Changing a three-dimensional fit one step at a time: a minibinder against a biotin/lipoyl-binding protein

Target, a biotin/lipoyl-binding protein from Desulfocapsaceae (possibly one domain of it): MKKFRVVVNGSEYNVEIEELSEQVTAPRPVAQTSSPAPVAQPKPASPAPAKPAAPQDTSVGGAIVAPMPGTILSVAVEAGATVKKGQTLLVLEAMKMENEIQAPADGVVQQVNVSKGLSVNAGDTLIVLS

Starting binder, 93 residues: SSEADRLIAELEEYIPEAPDEARRIFRRFKRVIRRIMNSPRLMRKFRYVLVQFIQMMRNNIRKAEAKGMSKKKIAKRLADMMAEFIKFIERNQ

Structure prediction before any mutation:
Amino acid sequence: MKKFRVVVNGSEYNVEIEELSEQVTAPRPVAQTSSPAPVAQPKPASPAPAKPAAPQDTSVGGAIVAPMPGTILSVAVEAGATVKKGQTLLVLEAMKMENEIQAPADGVVQQVNVSKGLSVNAGDTLIVLS
Amino acid sequence: SSEADRLIAELEEYIPEAPDEARRIFRRFKRVIRRIMNSPRLMRKFRYVLVQFIQMMRNNIRKAEAKGMSKKKIAKRLADMMAEFIKFIERNQ
Repeated sequence: MKKFRVVVNGSEYNVEIEELSEQVTAPRPVAQTSSPAPVAQPKPASPAPAKPAAPQDTSVGGAIVAPMPGTILSVAVEAGATVKKGQTLLVLEAMKMENEIQAPADGVVQQVNVSKGLSVNAGDTLIVLS
Repeated sequence: SSEADRLIAELEEYIPEAPDEARRIFRRFKRVIRRIMNSPRLMRKFRYVLVQFIQMMRNNIRKAEAKGMSKKKIAKRLADMMAEFIKFIERNQ
């Protein structure tokens, strides 16, 4: 007899099901000692891209911040990339307009905080140059 | 800064063609910019976003002119952008 936990609409239910197969719960003839019982539970590393709070003080680096709220349409650079003044780093949709966000100076992309499809608010750090 | 002054000078080209509502927004935007630049506290708080907004505005002007948009239409677009920026500054100052 097997018991199941079932969650429906946030309610947990215990269900008992009579199993027809009695294939010897004792020594199974199938040697499944290689049970891939992966304790490897998903490391639920929370890869939730928790939007980092805007850096309090980055006066050392070149922070590229959103000048208005919008949605990231594309990102043209990755961390480690070398960029030139005026080079397009990403495209932000704001006010139903596509706005290219460009590098204010030559530099190297130190960090990219955004990806395509992400919604941002004015003042959010998008990219950090060095 | 000289970049803010250059943006303001570029905006003067569009004021004569701007509708009354857009003209009002232009004047309010100039006051907001001057207030930020004259306050060390506001400059520390808004420096990076101000730089990015100025660059975005100037790039938008260049692209709109390259596409042959009328000055009236450009003025309306710029006013919309300024209104959003002013709203952000006033909420966060």

The binder's third and fourth helices lay across a largely nonpolar target patch formed by Val65, Pro67, Met68, Met95, Met97 and Ala122, next to a more polar strand carrying Asn99. All structures and binding effects here are model predictions, and experiments might show otherwise. Each step was compared with the reference, the best design up to then. Changes always refer to binder residues.

The first step was Val49Ile, in helix 3, where valine rested on target Val65 and Pro67. Predicted affinity rose sharply, and this became the reference. Isoleucine kept those contacts and also reached target Ala122, so its extra carbon probably filled a small nonpolar gap.

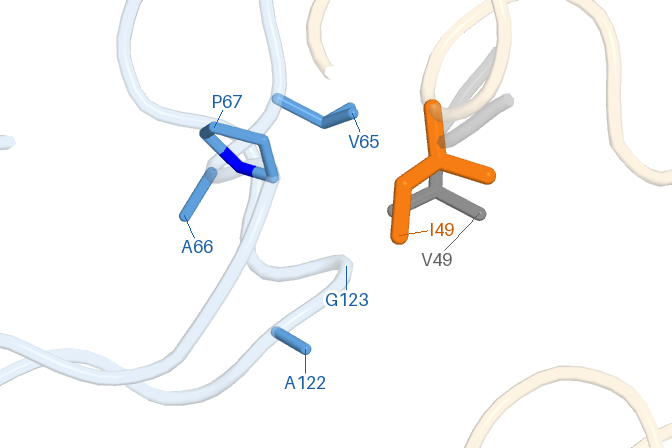
Val49Ile, with the old side chain gray, the new one orange, and target residues including Val65, Pro67 and Ala122 blue. The close-ups each come from a single predicted structure, whose polar contacts are dashed; the text counts only contacts that most of the models share.

Next came Gln52Leu + Phe53Ala in helix 3. Both original residues touched target Pro67, and Gln52 also hydrogen-bonded to the backbone of target Gln102. The calculation strongly disfavored the pair. The binder shifted, and both replacements only grazed the target. Leucine cannot make that hydrogen bond and alanine covers little of the proline, so either could be responsible.

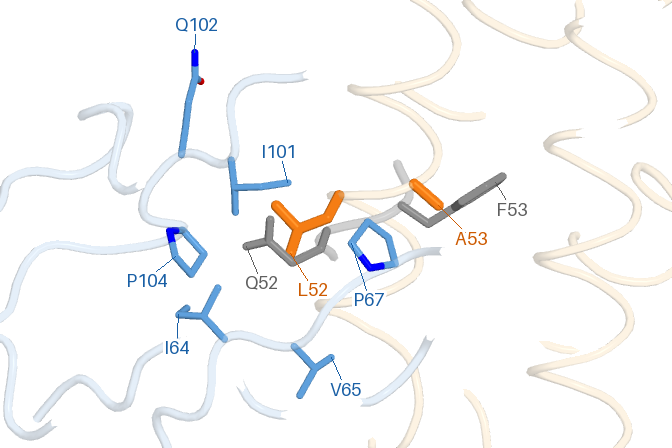
Gln52Leu + Phe53Ala near target Val65, Pro67 and Gln102.

Asn60Leu + Phe88Lys altered a helix 3 residue that touched target Met97 and hydrogen-bonded to target Asn99, and a helix 4 ring lying on target Ala122 and Gly123. By the model, this variant was far less likely to bind, and it could not be placed reliably. Removing a polar partner or putting a charge on a nonpolar surface might each explain that.

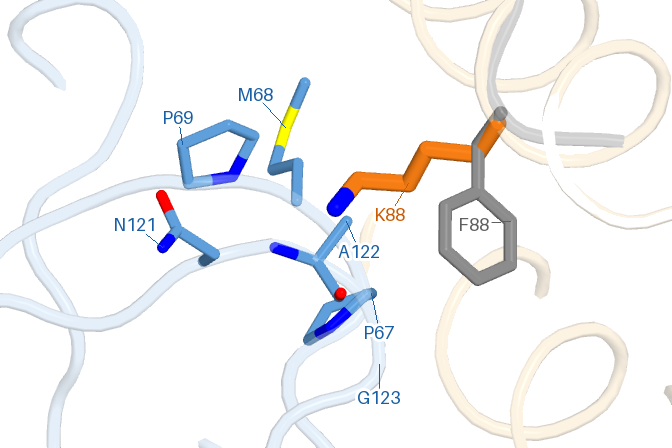
Phe88Lys, laid onto the earlier pose, near target Ala122 and Gly123.

In Ile15Glu + Gln55Leu, the helix 1 isoleucine had no steady target contact, while Gln55 in helix 3 lay against target Gln102 and hydrogen-bonded to it. The pair was predicted to bind more tightly and was carried forward. Leu55 settled on target Pro104, a suitable nonpolar partner. Binder Asn59 gained a hydrogen bond to target Glu100, while binder Lys63 lost one to the backbone of target Glu98. Glu15 stayed off the interface, making Leu55 the likelier contributor, though it was not tested alone.

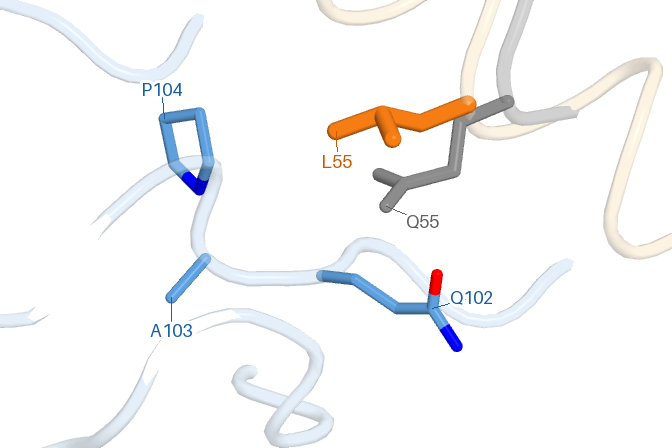
Gln55Leu beside target Gln102, Ala103 and Pro104.

Met56Glu + Phe88Met followed. Met56, in helix 3, spanned target Pro67, Met68 and Asn99, and Phe88 touched target Ala122. Predicted affinity fell steeply, and no trustworthy complex emerged. Burying a carboxylate in the middle of the patch would plausibly be costly, although losing the ring may also have mattered.

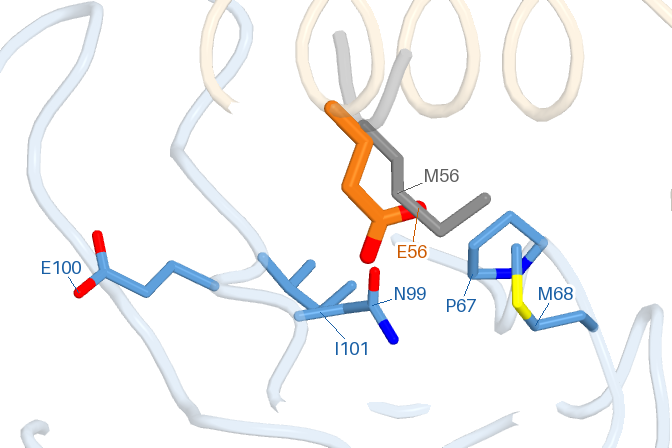
Met56Glu near target Pro67, Met68 and Asn99.

Glu3Arg + Glu84Asp involved a salt bridge from helix 1 to target Lys85 and a helix 4 contact with target Met68. It was expected to hurt badly, and the binding pose was uncertain. Arginine could repel the lysine, while aspartate offers a methionine less nonpolar chain than glutamate does.

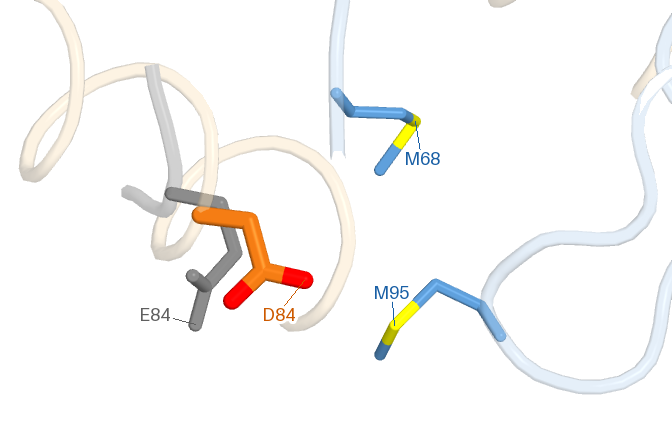
Glu84Asp near target Met68 and Met95.

With Ile49Tyr + Gln52Phe, the original isoleucine touched target Val65, Pro67 and Ala122, and the glutamine touched target Ile64 and Pro67 while bonding to the Gln102 backbone. The model found binding much less likely and gave no dependable pose. The rings may have been too bulky for this close-fitting stretch, and phenylalanine cannot supply the hydrogen bond.

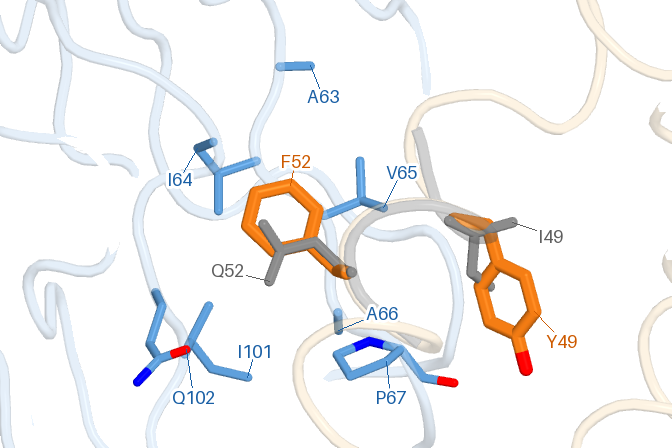
Ile49Tyr + Gln52Phe, laid onto the earlier pose, near target Ile64, Val65, Pro67 and Gln102.

Arg47Leu + Arg62Tyr replaced helix 3 arginines, the first without steady target contact and the second just brushing target Gln102. The variant was predicted to bind far more weakly. Neither new residue engaged the target. Binder Asp80 picked up target Met95, and binder Asn59 lost its bond to target Glu100, but these contacts hardly explain so large a drop.

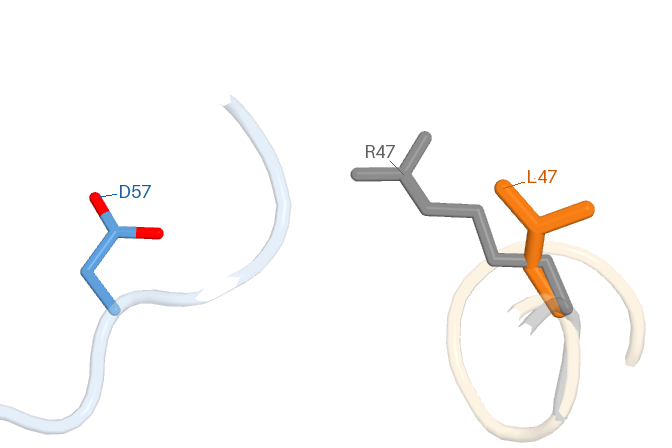
Arg47Leu near target Asp57.

Met56Ile changed only the residue bridging target Pro67, Met68 and Asn99. It was heavily disfavored by the calculation, which could not position the binder with confidence. Being hydrophobic was evidently not enough. The site probably needs methionine's long, flexible, uncharged chain, which would also fit the glutamate result.

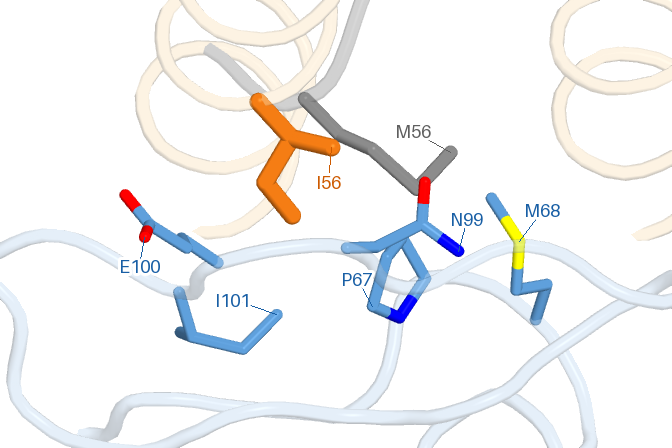
Met56Ile near target Pro67, Met68 and Asn99.

Phe53Met + Asn60Ala revisited the ring on target Pro67 and the hydrogen bond to target Asn99. Predicted affinity dropped a long way. The binder moved, Met53 met target Met68 instead, Ala60 made no steady contact, and binder Tyr48 and Ile49 left target Val65. As with Phe53Ala, losing the ring accompanied a shift, suggesting that it helps seat the helix.

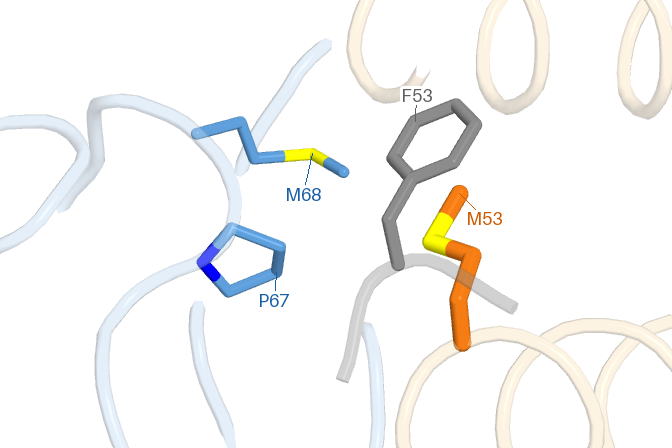
Phe53Met beside target Pro67 and Met68.

Then came Gln52Asn + Leu55Trp. Gln52 held target Ile64, Pro67 and the Gln102 backbone, and Leu55 sat on target Pro104. The pair was expected to hurt considerably. In a shifted pose, Asn52 kept the hydrogen bond but lost the nonpolar contacts, while Trp55 spread over target Gln102, Ala103 and Pro104. Asparagine may be too short, or tryptophan may have displaced the helix.

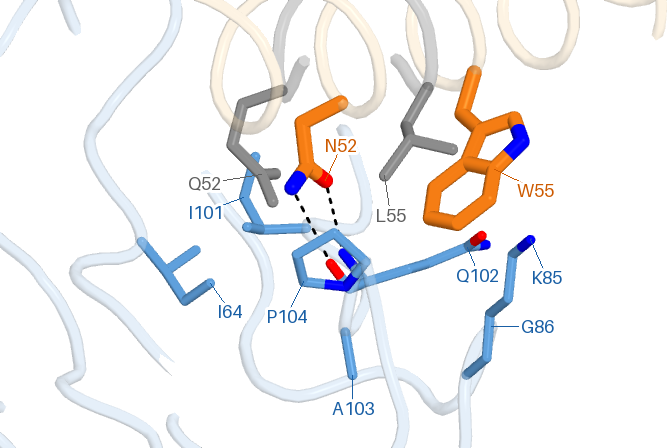
Gln52Asn + Leu55Trp near target Ile64, Gln102, Ala103 and Pro104.

Lys63Phe replaced a helix 3 lysine that lightly touched target Glu98 and Glu100. Predicted affinity fell, though less severely. The ring found no steady partner, and binder Asn59 again lost its bond to target Glu100. A positive charge probably suits this acidic edge even without close contact.

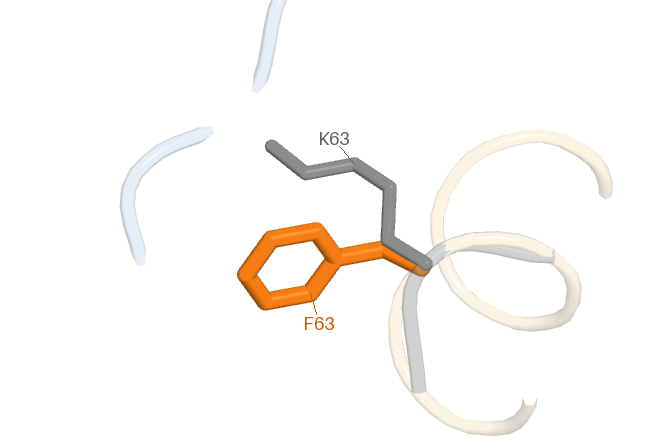
Lys63Phe, with the old binder laid onto the new pose and no target residue near enough to draw.

Arg47Phe + Met81Val combined the noncontacting arginine with a helix 4 methionine resting on target Met95 and Met97. By the model, binding became far less likely, with no reliable placement. Valine may be too short to reach the methionines, but Arg47 had also been replaced in an earlier large loss, so the cause remained open.

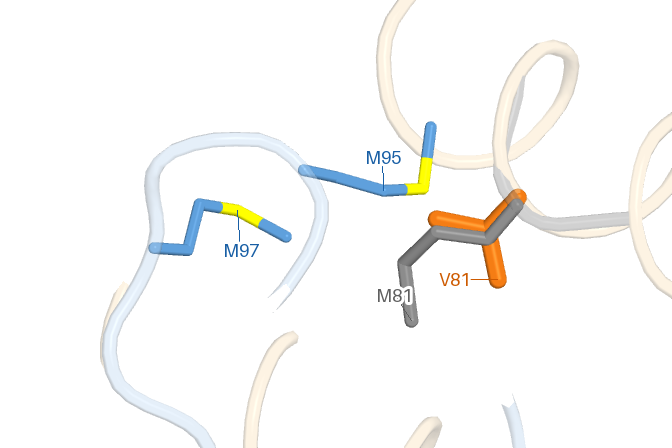
Met81Val, laid onto the earlier pose, near target Met95 and Met97.

In Tyr48Val + Leu55Trp, the helix 3 tyrosine covered target Gly62, Ala63 and Val65, and the leucine touched target Pro104. The calculation came out strongly against it. Val48 retained only Val65, and Trp55 touched target Lys85 and Pro104. Binder Gln52 lost target Pro67 and its backbone bond, and binder Val51 lost Pro104. Tryptophan had now featured in two poor pairs, suggesting that it crowds its neighbors.

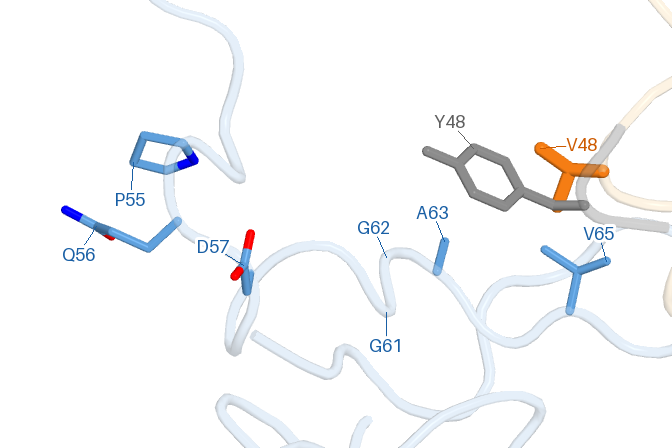
Tyr48Val near target Gly62, Ala63 and Val65.

Tyr48Asn + Glu84Leu changed that same tyrosine and the glutamate lying on target Met68. This was favored by the calculation and became the reference. Asn48 touched only target Val65, so the tyrosine's wider coverage was dispensable here. Leu84 contacted target Met95, and binder Met81 gained Met68. Swapping a charge for a hydrophobic group among methionines plausibly helped, although neither change was isolated.

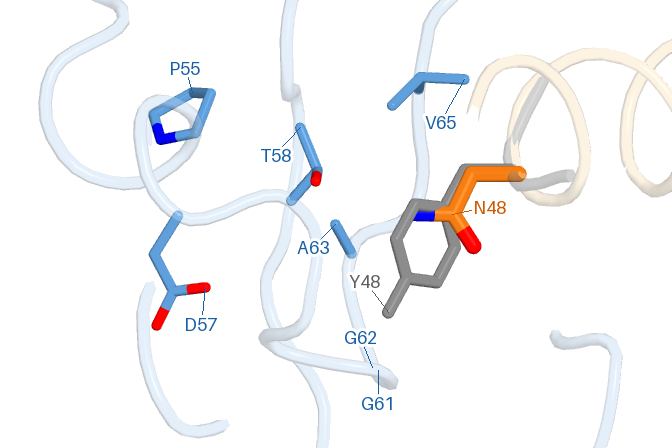
Tyr48Asn near target Gly62, Ala63 and Val65.

Gln52Phe + Asp80Gln altered the glutamine on target Ile64, Pro67 and Gln102, plus a helix 4 aspartate skimming target Met95. Much weaker binding was predicted. Gln80 lay against Met95, and Phe52 touched target Ile64, Val65 and Pro104 without the hydrogen bond. Binder Ile49, Val51 and Met81 lost target Val65, Pro104 and Met68 respectively, hinting that the ring disturbed the surrounding fit.

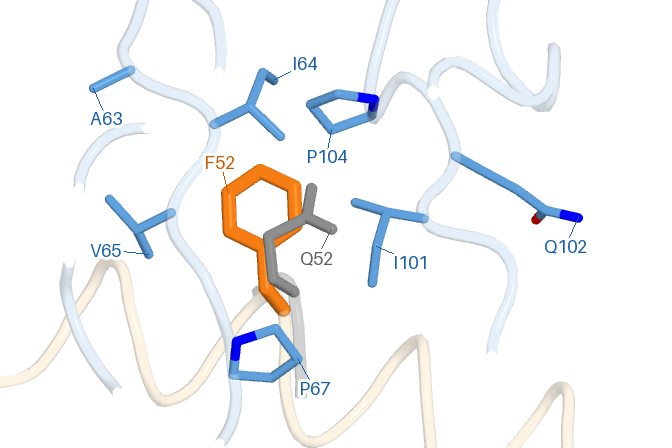
Gln52Phe near target Ile64, Val65, Pro67 and Pro104.

Ile49Leu + Gln52Ile addressed the isoleucine on target Val65, Pro67 and Ala122 and, again, the backbone-bonding glutamine. Predicted affinity declined. Leu49 missed Ala122, as valine had, and Ile52 kept target Ile64 and Pro67 but not the bond. Binder Asn48 also left Val65. New contacts from binder Met56 to target Ile101 and from binder Lys63 to target Glu100, a salt bridge, apparently did not compensate.

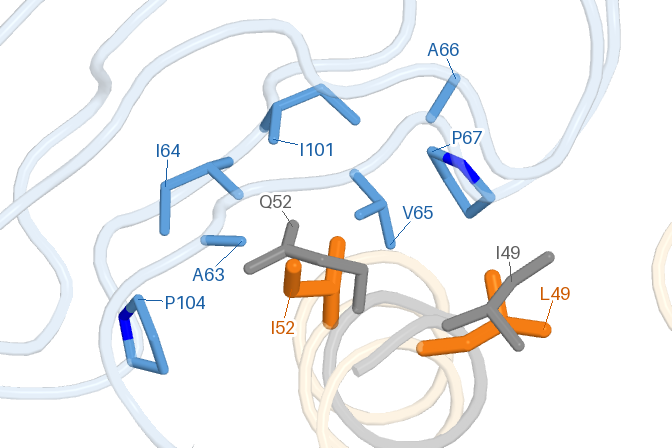
Ile49Leu + Gln52Ile near target Ile64, Val65 and Pro67.

Phe88Tyr added a hydroxyl to the ring on target Ala122. Predicted affinity was essentially unchanged, and the reference stayed. Tyrosine made the same contact, suggesting that the ring did the work.

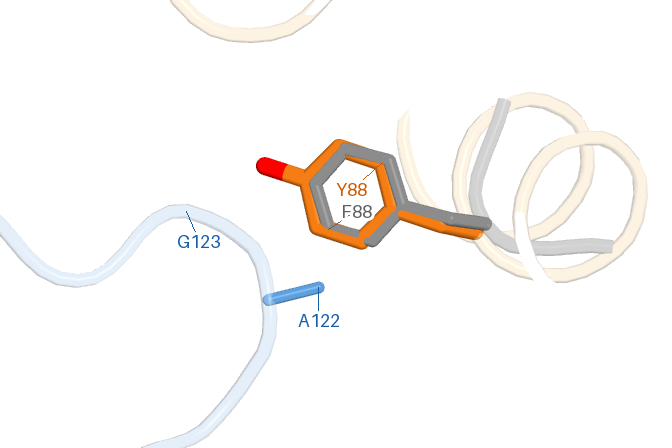
Phe88Tyr beside target Ala122 and Gly123.

Met57Ala + Phe88Tyr paired that change at the Ala122 contact with trimming a helix 3 methionine that had no steady target partner. The calculation was about neutral, so neither was kept. Tyr88 still touched Ala122 and Ala57 remained off the interface. Binder Phe53 lost its contact with target Pro67 at no evident cost.

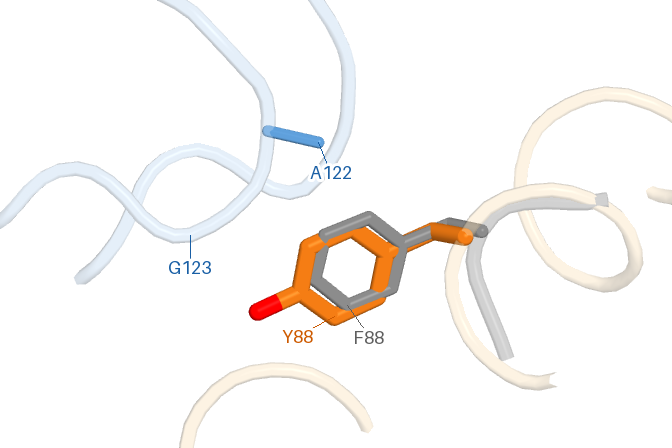
Phe88Tyr, from the paired variant, near target Ala122 and Gly123.

The best design carried Ile15Glu + Tyr48Asn + Val49Ile + Gln55Leu + Glu84Leu. It was predicted to bind far more tightly than the start, with a confidently modelled interface.

Final sequence: SSEADRLIAELEEYEPEAPDEARRIFRRFKRVIRRIMNSPRLMRKFRNILVQFILMMRNNIRKAEAKGMSKKKIAKRLADMMALFIKFIERNQ

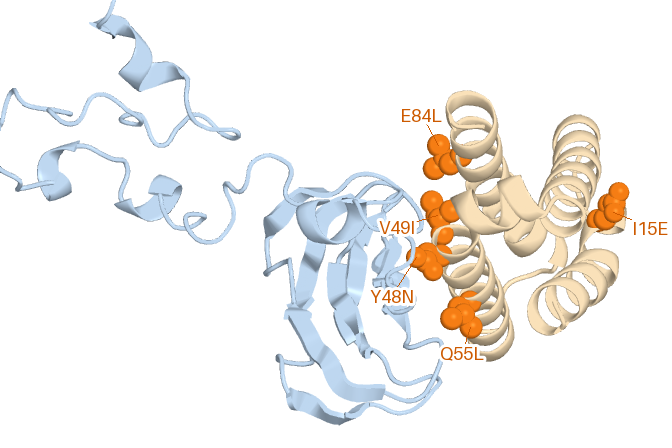
The final complex, target pale blue and binder pale orange, with side chains that differ from the start as orange spheres.

The predictions favor a close nonpolar fit around target Pro67. The clearest evidence is for isoleucine at binder position 49, reaching target Ala122, and methionine at 56, spanning target Pro67, Met68 and Asn99. Paired changes support glutamine at 52, which combines nonpolar contact with a bond to the target Gln102 backbone, and phenylalanine at 53. They also support leucine at 55 on target Pro104, and binder Met81 and Leu84 against the target's methionines. Either phenylalanine or tyrosine serves at 88, and 48 can be small.

At the polar edge, the predictions favor keeping binder Asn59, Asn60 and Lys63 toward target Glu98, Asn99 and Glu100. They argue against large rings at binder positions 49, 52 and 55, a branched or charged residue at 56, and new charges on the nonpolar patch. Hydrophobic replacements for the binder's peripheral arginines and lysine are also best avoided, since every variant containing one was disfavored.